# Reading a Nanobody Interface on a Cupin Domain

The surface this binder covers is a mostly nonpolar patch on a cupin type-2 domain-containing protein from Burkholderiaceae, with positive charges along one side. Cupins are compact proteins built around a beta-barrel. The binder is a nanobody, a single antibody domain that reaches its target mainly through three loops, CDR1 to CDR3. Every structure here is modelled, and whatever is called a binding effect below is likewise a computer's prediction, not a measurement.

Target sequence: MNREAFTESLTKDGFPEAVVVTREANTEMDVHAHPFEAKALILEGEMHIRIGDSEQAYKVGDVFHLPANKPHSERYGPDGVTYLVGRK

Starting binder sequence: QVQLVESGGGLVQAGGSLRLSCAASGYISSIFAMGWYRQAPGKERELVAGISLRSGSTYYADSVKGRFTISRDNAKNTVYLQMNSLKPEDTAVYYCAAYDLLRPDKDYWGQGTQVTVSS

Residue numbers simply count along each chain. On the target, strands supply Val19, Val21, Arg23, Val85, Arg87 and Lys88, while loops supply Pro16, Val31, Ala33, His34, Pro35, Phe36, Ala68 and Asn69.

In the starting model, the binder's Phe32 (CDR1) lies against the target's Phe36, Arg87 and Lys88. From the framework, Leu47 covers Ala33, His34, Pro35 and Asn69, and the Tyr37 side chain hydrogen-bonds to the backbone of the target's Ala33. Arg54 (CDR2) and Leu101 (CDR3) both meet Pro16, and Pro104 (CDR3) rests on Val19 and Val21. Each variant below starts from the working design, the best so far.

## Tyr99 to Phe

Problem: Tyr99, in the binder's CDR3, packs against the target's Pro35 and Phe36. What is the predicted binding outcome of trimming it to Phe, which keeps the ring but drops the hydroxyl?

Solution: A large predicted improvement. Phe99 keeps both contacts, and the binder's Pro104 now also reaches Val85. That extra nonpolar contact may help, but the contacts do not fully explain so large a gain. The mutation joins the working design.

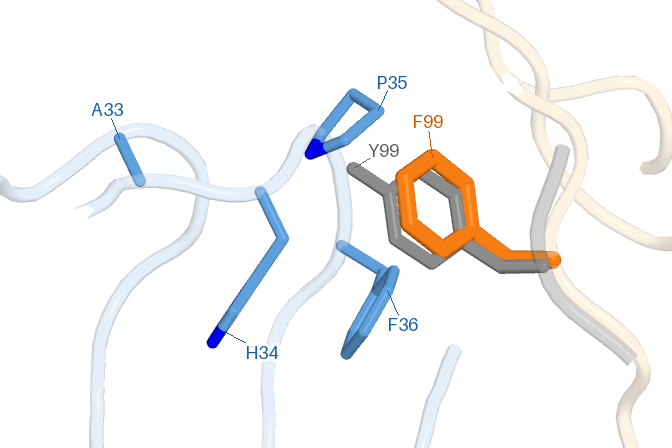
Tyr99 to Phe, with the old side chain in gray, the new one in orange and the target's Ala33, His34, Pro35 and Phe36 in blue. Throughout, dashed lines are the polar contacts of just the one model drawn; a bond that most other predictions lack is treated as absent in the text.

## Leu101 to Phe and Arg103 to Lys

Problem: Both residues sit in CDR3. Leu101 packs on the target's Pro16 and its backbone hydrogen-bonds to Arg87; Arg103 only grazes Arg87. Will the two mutations let the binder engage the target more strongly, by prediction?

Solution: No, far less strongly, so the working design stays as it is. Phe101 keeps the backbone bond but loses Pro16, while Phe99 gains His34. The larger ring may fit poorly beside Pro16, though the pair is not separated. Lys103 keeps the positive charge and the same slight contact.

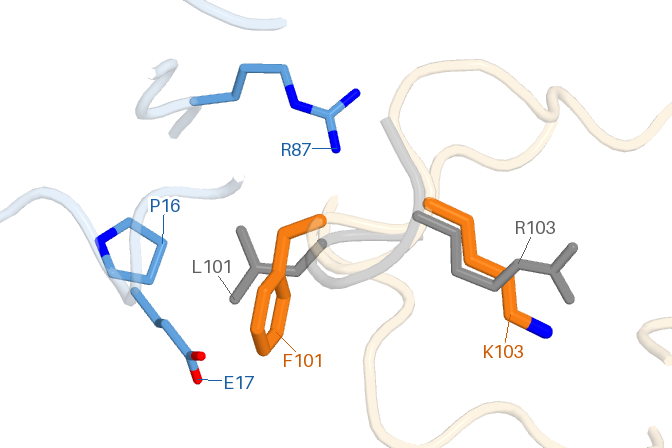
Leu101 to Phe and Arg103 to Lys, with the target's Pro16, Glu17 and Arg87.

## Tyr59 to Trp and Phe99 to Leu

Problem: Tyr59, in CDR2, packs on the target's Asn69, and Phe99 packs on Pro35 and Phe36. Tell me plainly whether swapping in Trp59 and Leu99 helps or harms the predicted binding.

Solution: Harms it, by a wide margin, and neither mutation is kept. The model finds no placement it can trust, so there are no new contacts to read. Losing the aromatic ring at 99 is one plausible cause, but this variant alone cannot assign blame.

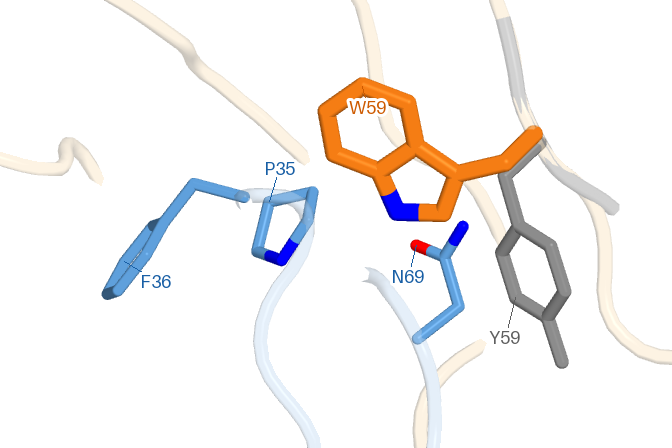
Tyr59 to Trp, laid onto the earlier design's pose, with the target's Pro35, Phe36 and Asn69.

## Tyr59 to Glu and Leu102 to Met

Problem: Tyr59 is still on Asn69, and Leu102 in CDR3 lightly brushes the target's Val19 and Arg87. What is the predicted binding outcome of changing them to Glu and Met?

Solution: A plain predicted improvement. Glu59 packs on both Ala68 and Asn69, the neighboring Tyr60 gains a backbone hydrogen bond to Asn69, and Met102 adds a faint touch on Glu17. A polar side chain plausibly suits polar Asn69, but the credit remains shared. Both mutations are carried forward.

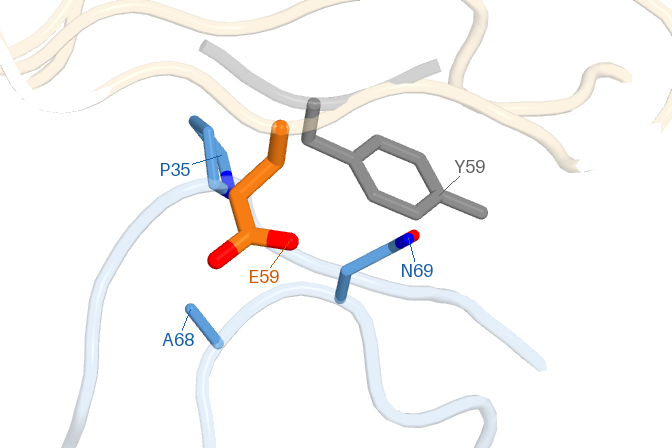
Tyr59 to Glu, with the target's Pro35, Ala68 and Asn69.

## Ser52 to Asn and Arg103 to Gln

Problem: Ser52, in CDR2, has no steady contact with the target, and Arg103 skims Arg87. Will Asn52 and Gln103 let the binder engage the target more strongly, as predicted?

Solution: Yes, more strongly, by a plain margin. Asn52 lightly meets Lys88, and Gln103 keeps its slight contact with Arg87. Removing a positive charge near the target's own Arg87 may ease repulsion, though the two mutations are not tested apart. Both enter the working design.

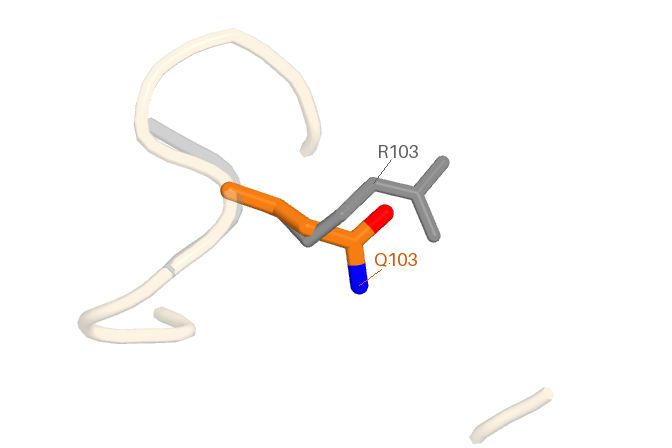
Arg103 to Gln, with no target residue close enough to be drawn.

## Met34 to Arg

Problem: Met34, in CDR1, makes only a marginal contact with the target's Pro35. Tell me plainly whether a long, charged Arg here helps or harms the predicted binding.

Solution: Neither, really. Arg34 touches Pro35 just as lightly, while the binder's Arg54 lets go of Pro16. With so little contact at position 34 to begin with, a small effect is unsurprising. The working design keeps Met34.

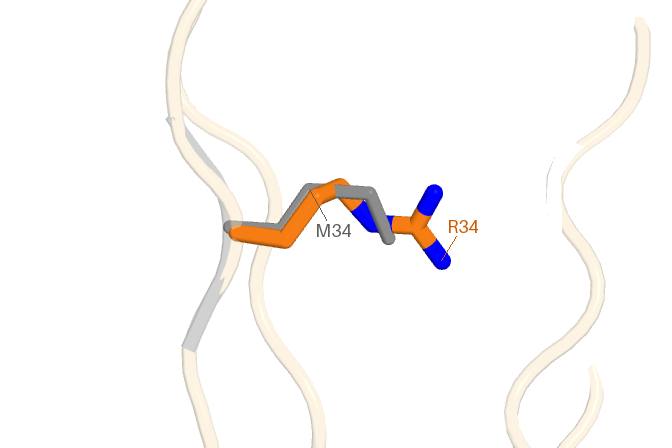
Met34 to Arg, with no target residue close enough to be drawn.

## Ala33 to Leu and Leu101 to Gly

Problem: The binder's Ala33, in CDR1, lightly touches the target's Pro35 and Phe36. Leu101 packs on Pro16 and holds its backbone bond to Arg87. What is the predicted binding outcome of Leu33 with Gly101?

Solution: A large predicted reduction, and the working design is unchanged. No reliable pose emerges. Glycine has no side chain to lay against Pro16, which may matter, but the bulkier residue at 33 could contribute too.

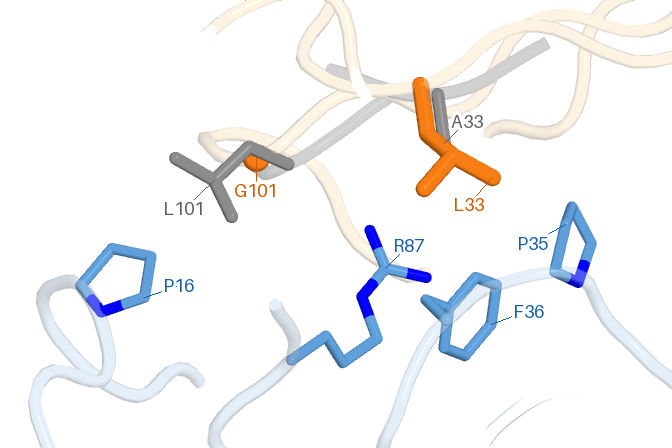
Leu101 to Gly and Ala33 to Leu, with the target's Pro16, Pro35, Phe36 and Arg87.

## Pro104 to Ile

Problem: Pro104, in CDR3, now packs on four target residues: Val19, Val21, Val85 and Arg87. Will Ile, also nonpolar, let the binder engage the target more strongly in the prediction?

Solution: No, far less strongly, and Pro104 stays. Ile104 keeps Val21 and Arg87 but gives up Val19 and Val85. A new salt bridge from the binder's Asp105 to Arg23 does not make up for it. Being nonpolar is apparently not enough here; proline's rigid shape may matter.

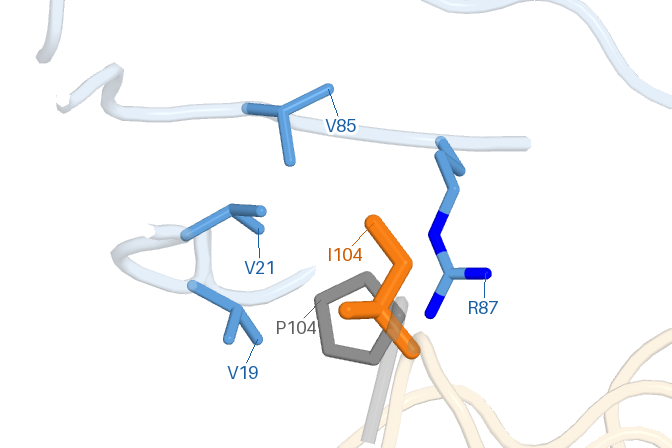
Pro104 to Ile, with the target's Val19, Val21, Val85 and Arg87.

## Asp100 to Tyr

Problem: Asp100, in CDR3, meets the target through a backbone hydrogen bond to Arg87. Tell me plainly whether Tyr at this position helps or harms the predicted binding.

Solution: Harms it, severely, so Asp100 remains. Yet the backbone bond survives, and the contacts show no clear cause. One possibility is the loss of a negative charge near positively charged Arg87.

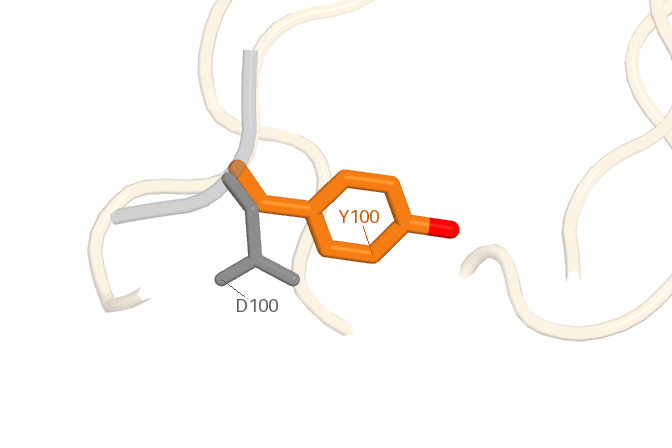
Asp100 to Tyr, with no target residue close enough to be drawn.

## Asn52 to Asp and Gln103 to Val

Problem: Asn52 lightly meets the target's Lys88, and Gln103 lightly meets Arg87. What is the predicted binding outcome of Asp52 with Val103?

Solution: A large predicted reduction; neither mutation is kept. The modelled complex has no dependable arrangement. Opposite charges should attract, so Asp near Lys88 offers no obvious explanation. Val103 gives up a polar group beside Arg87, which may count, but the pair is unresolved.

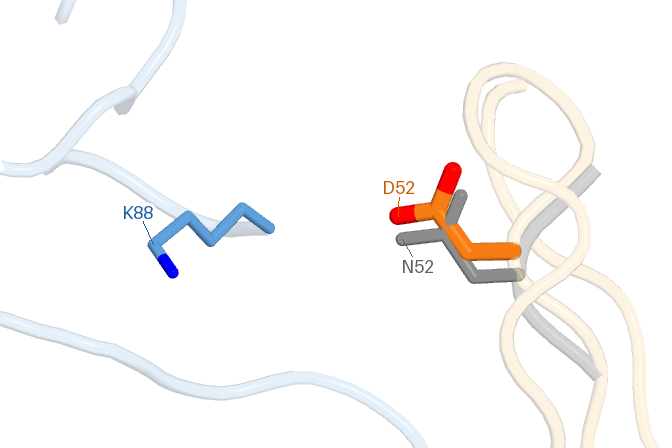
Asn52 to Asp, with the target's Lys88.

## Gly50 to Tyr and Phe99 to Pro

Problem: Gly50, in CDR2, just reaches the target's Pro35, while Phe99 packs on Pro35 and Phe36. Will Tyr50 and Pro99 let the binder engage the target more strongly, by prediction?

Solution: No, far less strongly, and the working design stands. Again no pose can be relied on. Pro99 lacks an aromatic ring and Tyr50 adds bulk, so either could plausibly be responsible.

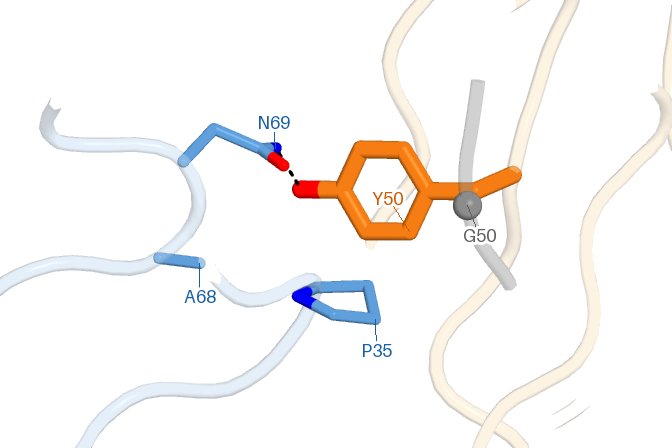
Gly50 to Tyr, with the target's Pro35, Ala68 and Asn69.

## Phe32 to Met and Asn52 to Asp

Problem: Phe32 spans the target's Phe36, Arg87 and Lys88, and Asn52 sits lightly by Lys88. Tell me plainly whether Met32 with Asp52 helps or harms the predicted binding.

Solution: Harms it, by a large margin, so both original residues stay. The prediction yields no pose worth reading. Met is nonpolar but not aromatic, so the lost ring is a reasonable suspect, with Asp52 not excluded.

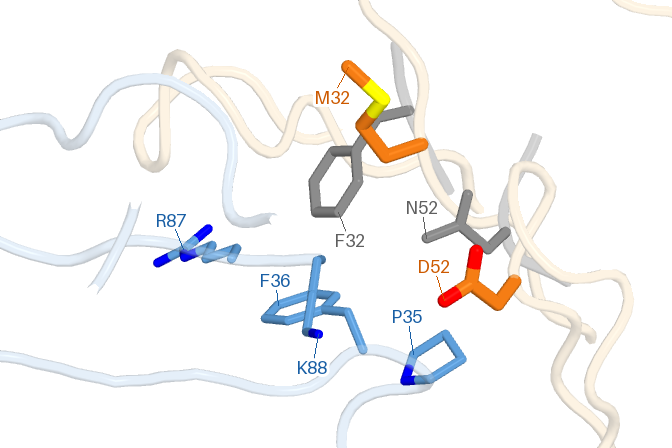
Phe32 to Met and Asn52 to Asp, with the target's Pro35, Phe36, Arg87 and Lys88.

## Phe99 to Leu

Problem: Leu99 appeared earlier beside Trp59. Now it comes alone, replacing a Phe99 that packs on the target's Pro35 and Phe36. What is the predicted binding outcome?

Solution: A large predicted reduction, and Phe99 stays. No confident placement results, even without a second mutation. Leu is nonpolar but has no ring, which suggests that aromaticity matters against Pro35 and Phe36.

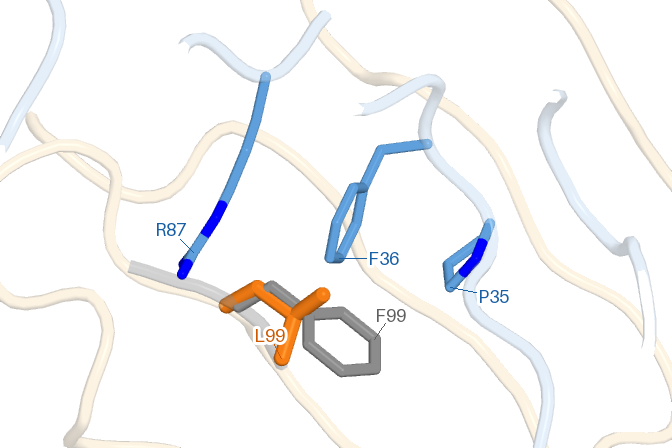
Phe99 to Leu, with the target's Pro35, Phe36 and Arg87.

## Phe99 to Trp and Pro104 to Ser

Problem: Phe99 packs on Pro35 and Phe36; Pro104 covers Val19, Val21, Val85 and Arg87. Will Trp99 and Ser104 let the binder engage the target more strongly, as modelled?

Solution: No, far less strongly, and neither is adopted. Trp99 retains both contacts, and Glu59 gains Pro35, but Ser104 only skims its four former partners. A small polar residue probably offers the valines little, though Trp99 is not cleared.

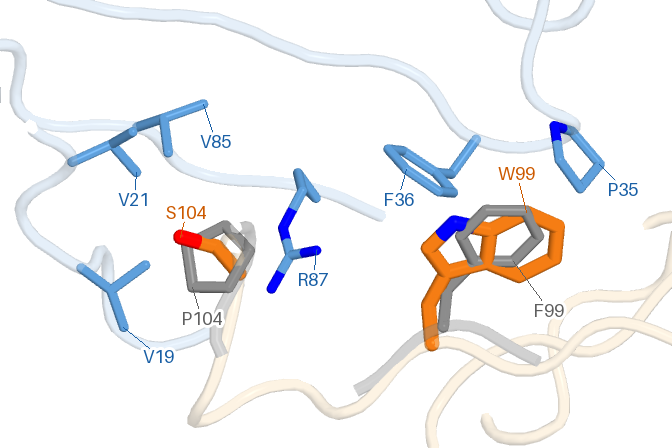
Pro104 to Ser and Phe99 to Trp, with the target's Val19, Val21, Pro35, Phe36, Val85 and Arg87.

## Phe99 to Tyr

Problem: This mutation restores the starting residue at 99, now among the changes kept since. Phe99 packs on Pro35 and Phe36. Tell me plainly whether Tyr helps or harms the predicted binding.

Solution: Neither, really. Tyr99 makes the same two contacts, as an aromatic ring plausibly would. The large advantage Phe showed at first does not reappear in this background, and the contacts do not say why. The working design keeps Phe99.

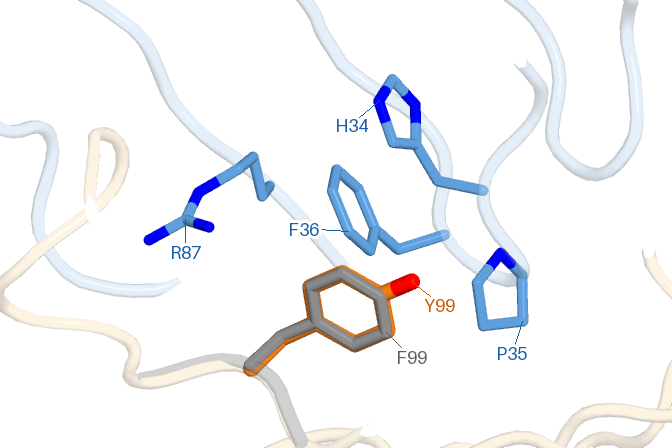
Phe99 to Tyr, with the target's His34, Pro35, Phe36 and Arg87.

## Ala33 to Thr and Leu101 to Pro

Problem: The binder's Ala33 lightly touches Pro35 and Phe36, and Leu101 combines packing on Pro16 with a backbone bond to Arg87. What is the predicted binding outcome of Thr33 with Pro101?

Solution: A large predicted reduction, so neither is kept. Thr33 packs more fully on Pro35 and Phe36, and Pro101 packs on Pro16 and Arg87, but the backbone bond is gone. Phe32 leaves Phe36 and Arg87 for Pro16, and Arg54 loses Pro16. Met102 gains Glu17, and Asp105 gains a salt bridge to Arg23. The disturbed Phe32 contacts may outweigh these gains.

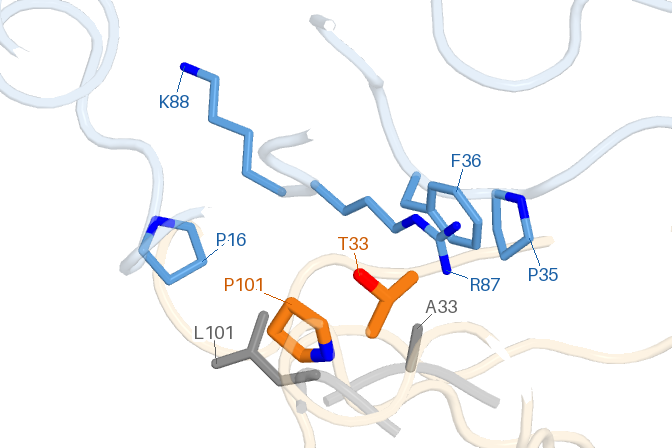
Leu101 to Pro and Ala33 to Thr, with the target's Pro16, Pro35, Phe36, Arg87 and Lys88.

## Phe32 to Ser and Phe99 to Met

Problem: Phe32 packs on Phe36, Arg87 and Lys88, and Phe99 on Pro35 and Phe36. Will Ser32 and Met99 let the binder engage the target more strongly, in prediction?

Solution: No, far less strongly, and the working design is unchanged. No trustworthy pose appears. Two aromatic rings vanish at once, a likely reason, although their shares cannot be divided.

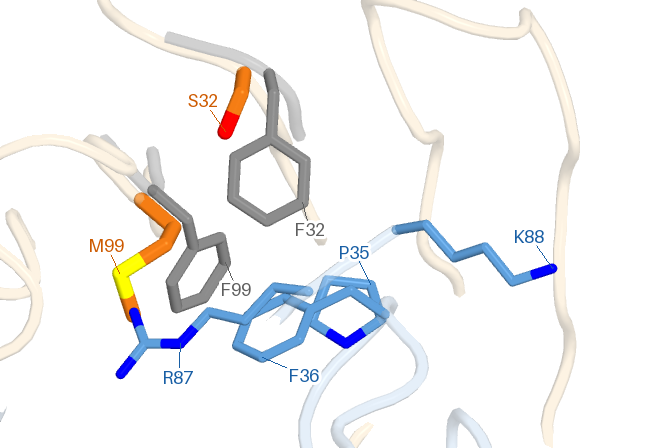
Phe99 to Met and Phe32 to Ser, with the target's Pro35, Phe36, Arg87 and Lys88.

## The best design overall

The best design carries Asn52, Glu59, Phe99, Met102 and Gln103, and its predicted binding is far better than the start's.

Final binder sequence: QVQLVESGGGLVQAGGSLRLSCAASGYISSIFAMGWYRQAPGKERELVAGINLRSGSTEYADSVKGRFTISRDNAKNTVYLQMNSLKPEDTAVYYCAAFDLMQPDKDYWGQGTQVTVSS

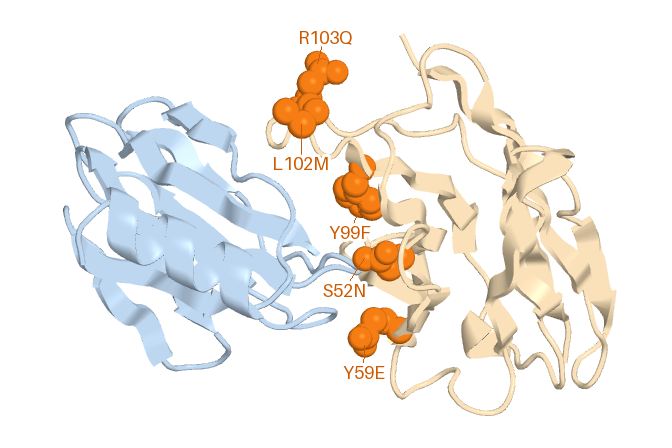
The whole final complex, with the target in pale blue, the binder in pale orange and the side chains that differ from the start as orange spheres.

## What this target wants from a binder

The predictions favor an aromatic residue at 99, against the target's Pro35 and Phe36. Phe and Tyr fare alike in the later design, Leu alone is strongly disfavored, and Trp remains untested by itself. They also favor Phe at 32, facing Phe36, Arg87 and Lys88, though its replacements always came with a second mutation.

Position 104 favors Pro against the valines: Ile alone does far worse, and Ser does too, in company. Position 101 favors Leu, which pairs contact on Pro16 with a backbone bond to Arg87; Phe, Gly and Pro all fare far worse, each alongside another change. Asp100 is best left alone, even if the contacts do not show why.

At the edges, polar residues look welcome: Glu59 by Ala68 and Asn69, Asn52 by Lys88, and Gln103 by Arg87, though each arrived with a partner. Position 34 appears tolerant. Avoid trading the aromatic rings for flexible or small side chains, and be wary of adding bulk at 33 or 50, where the evidence is suggestive but never isolated.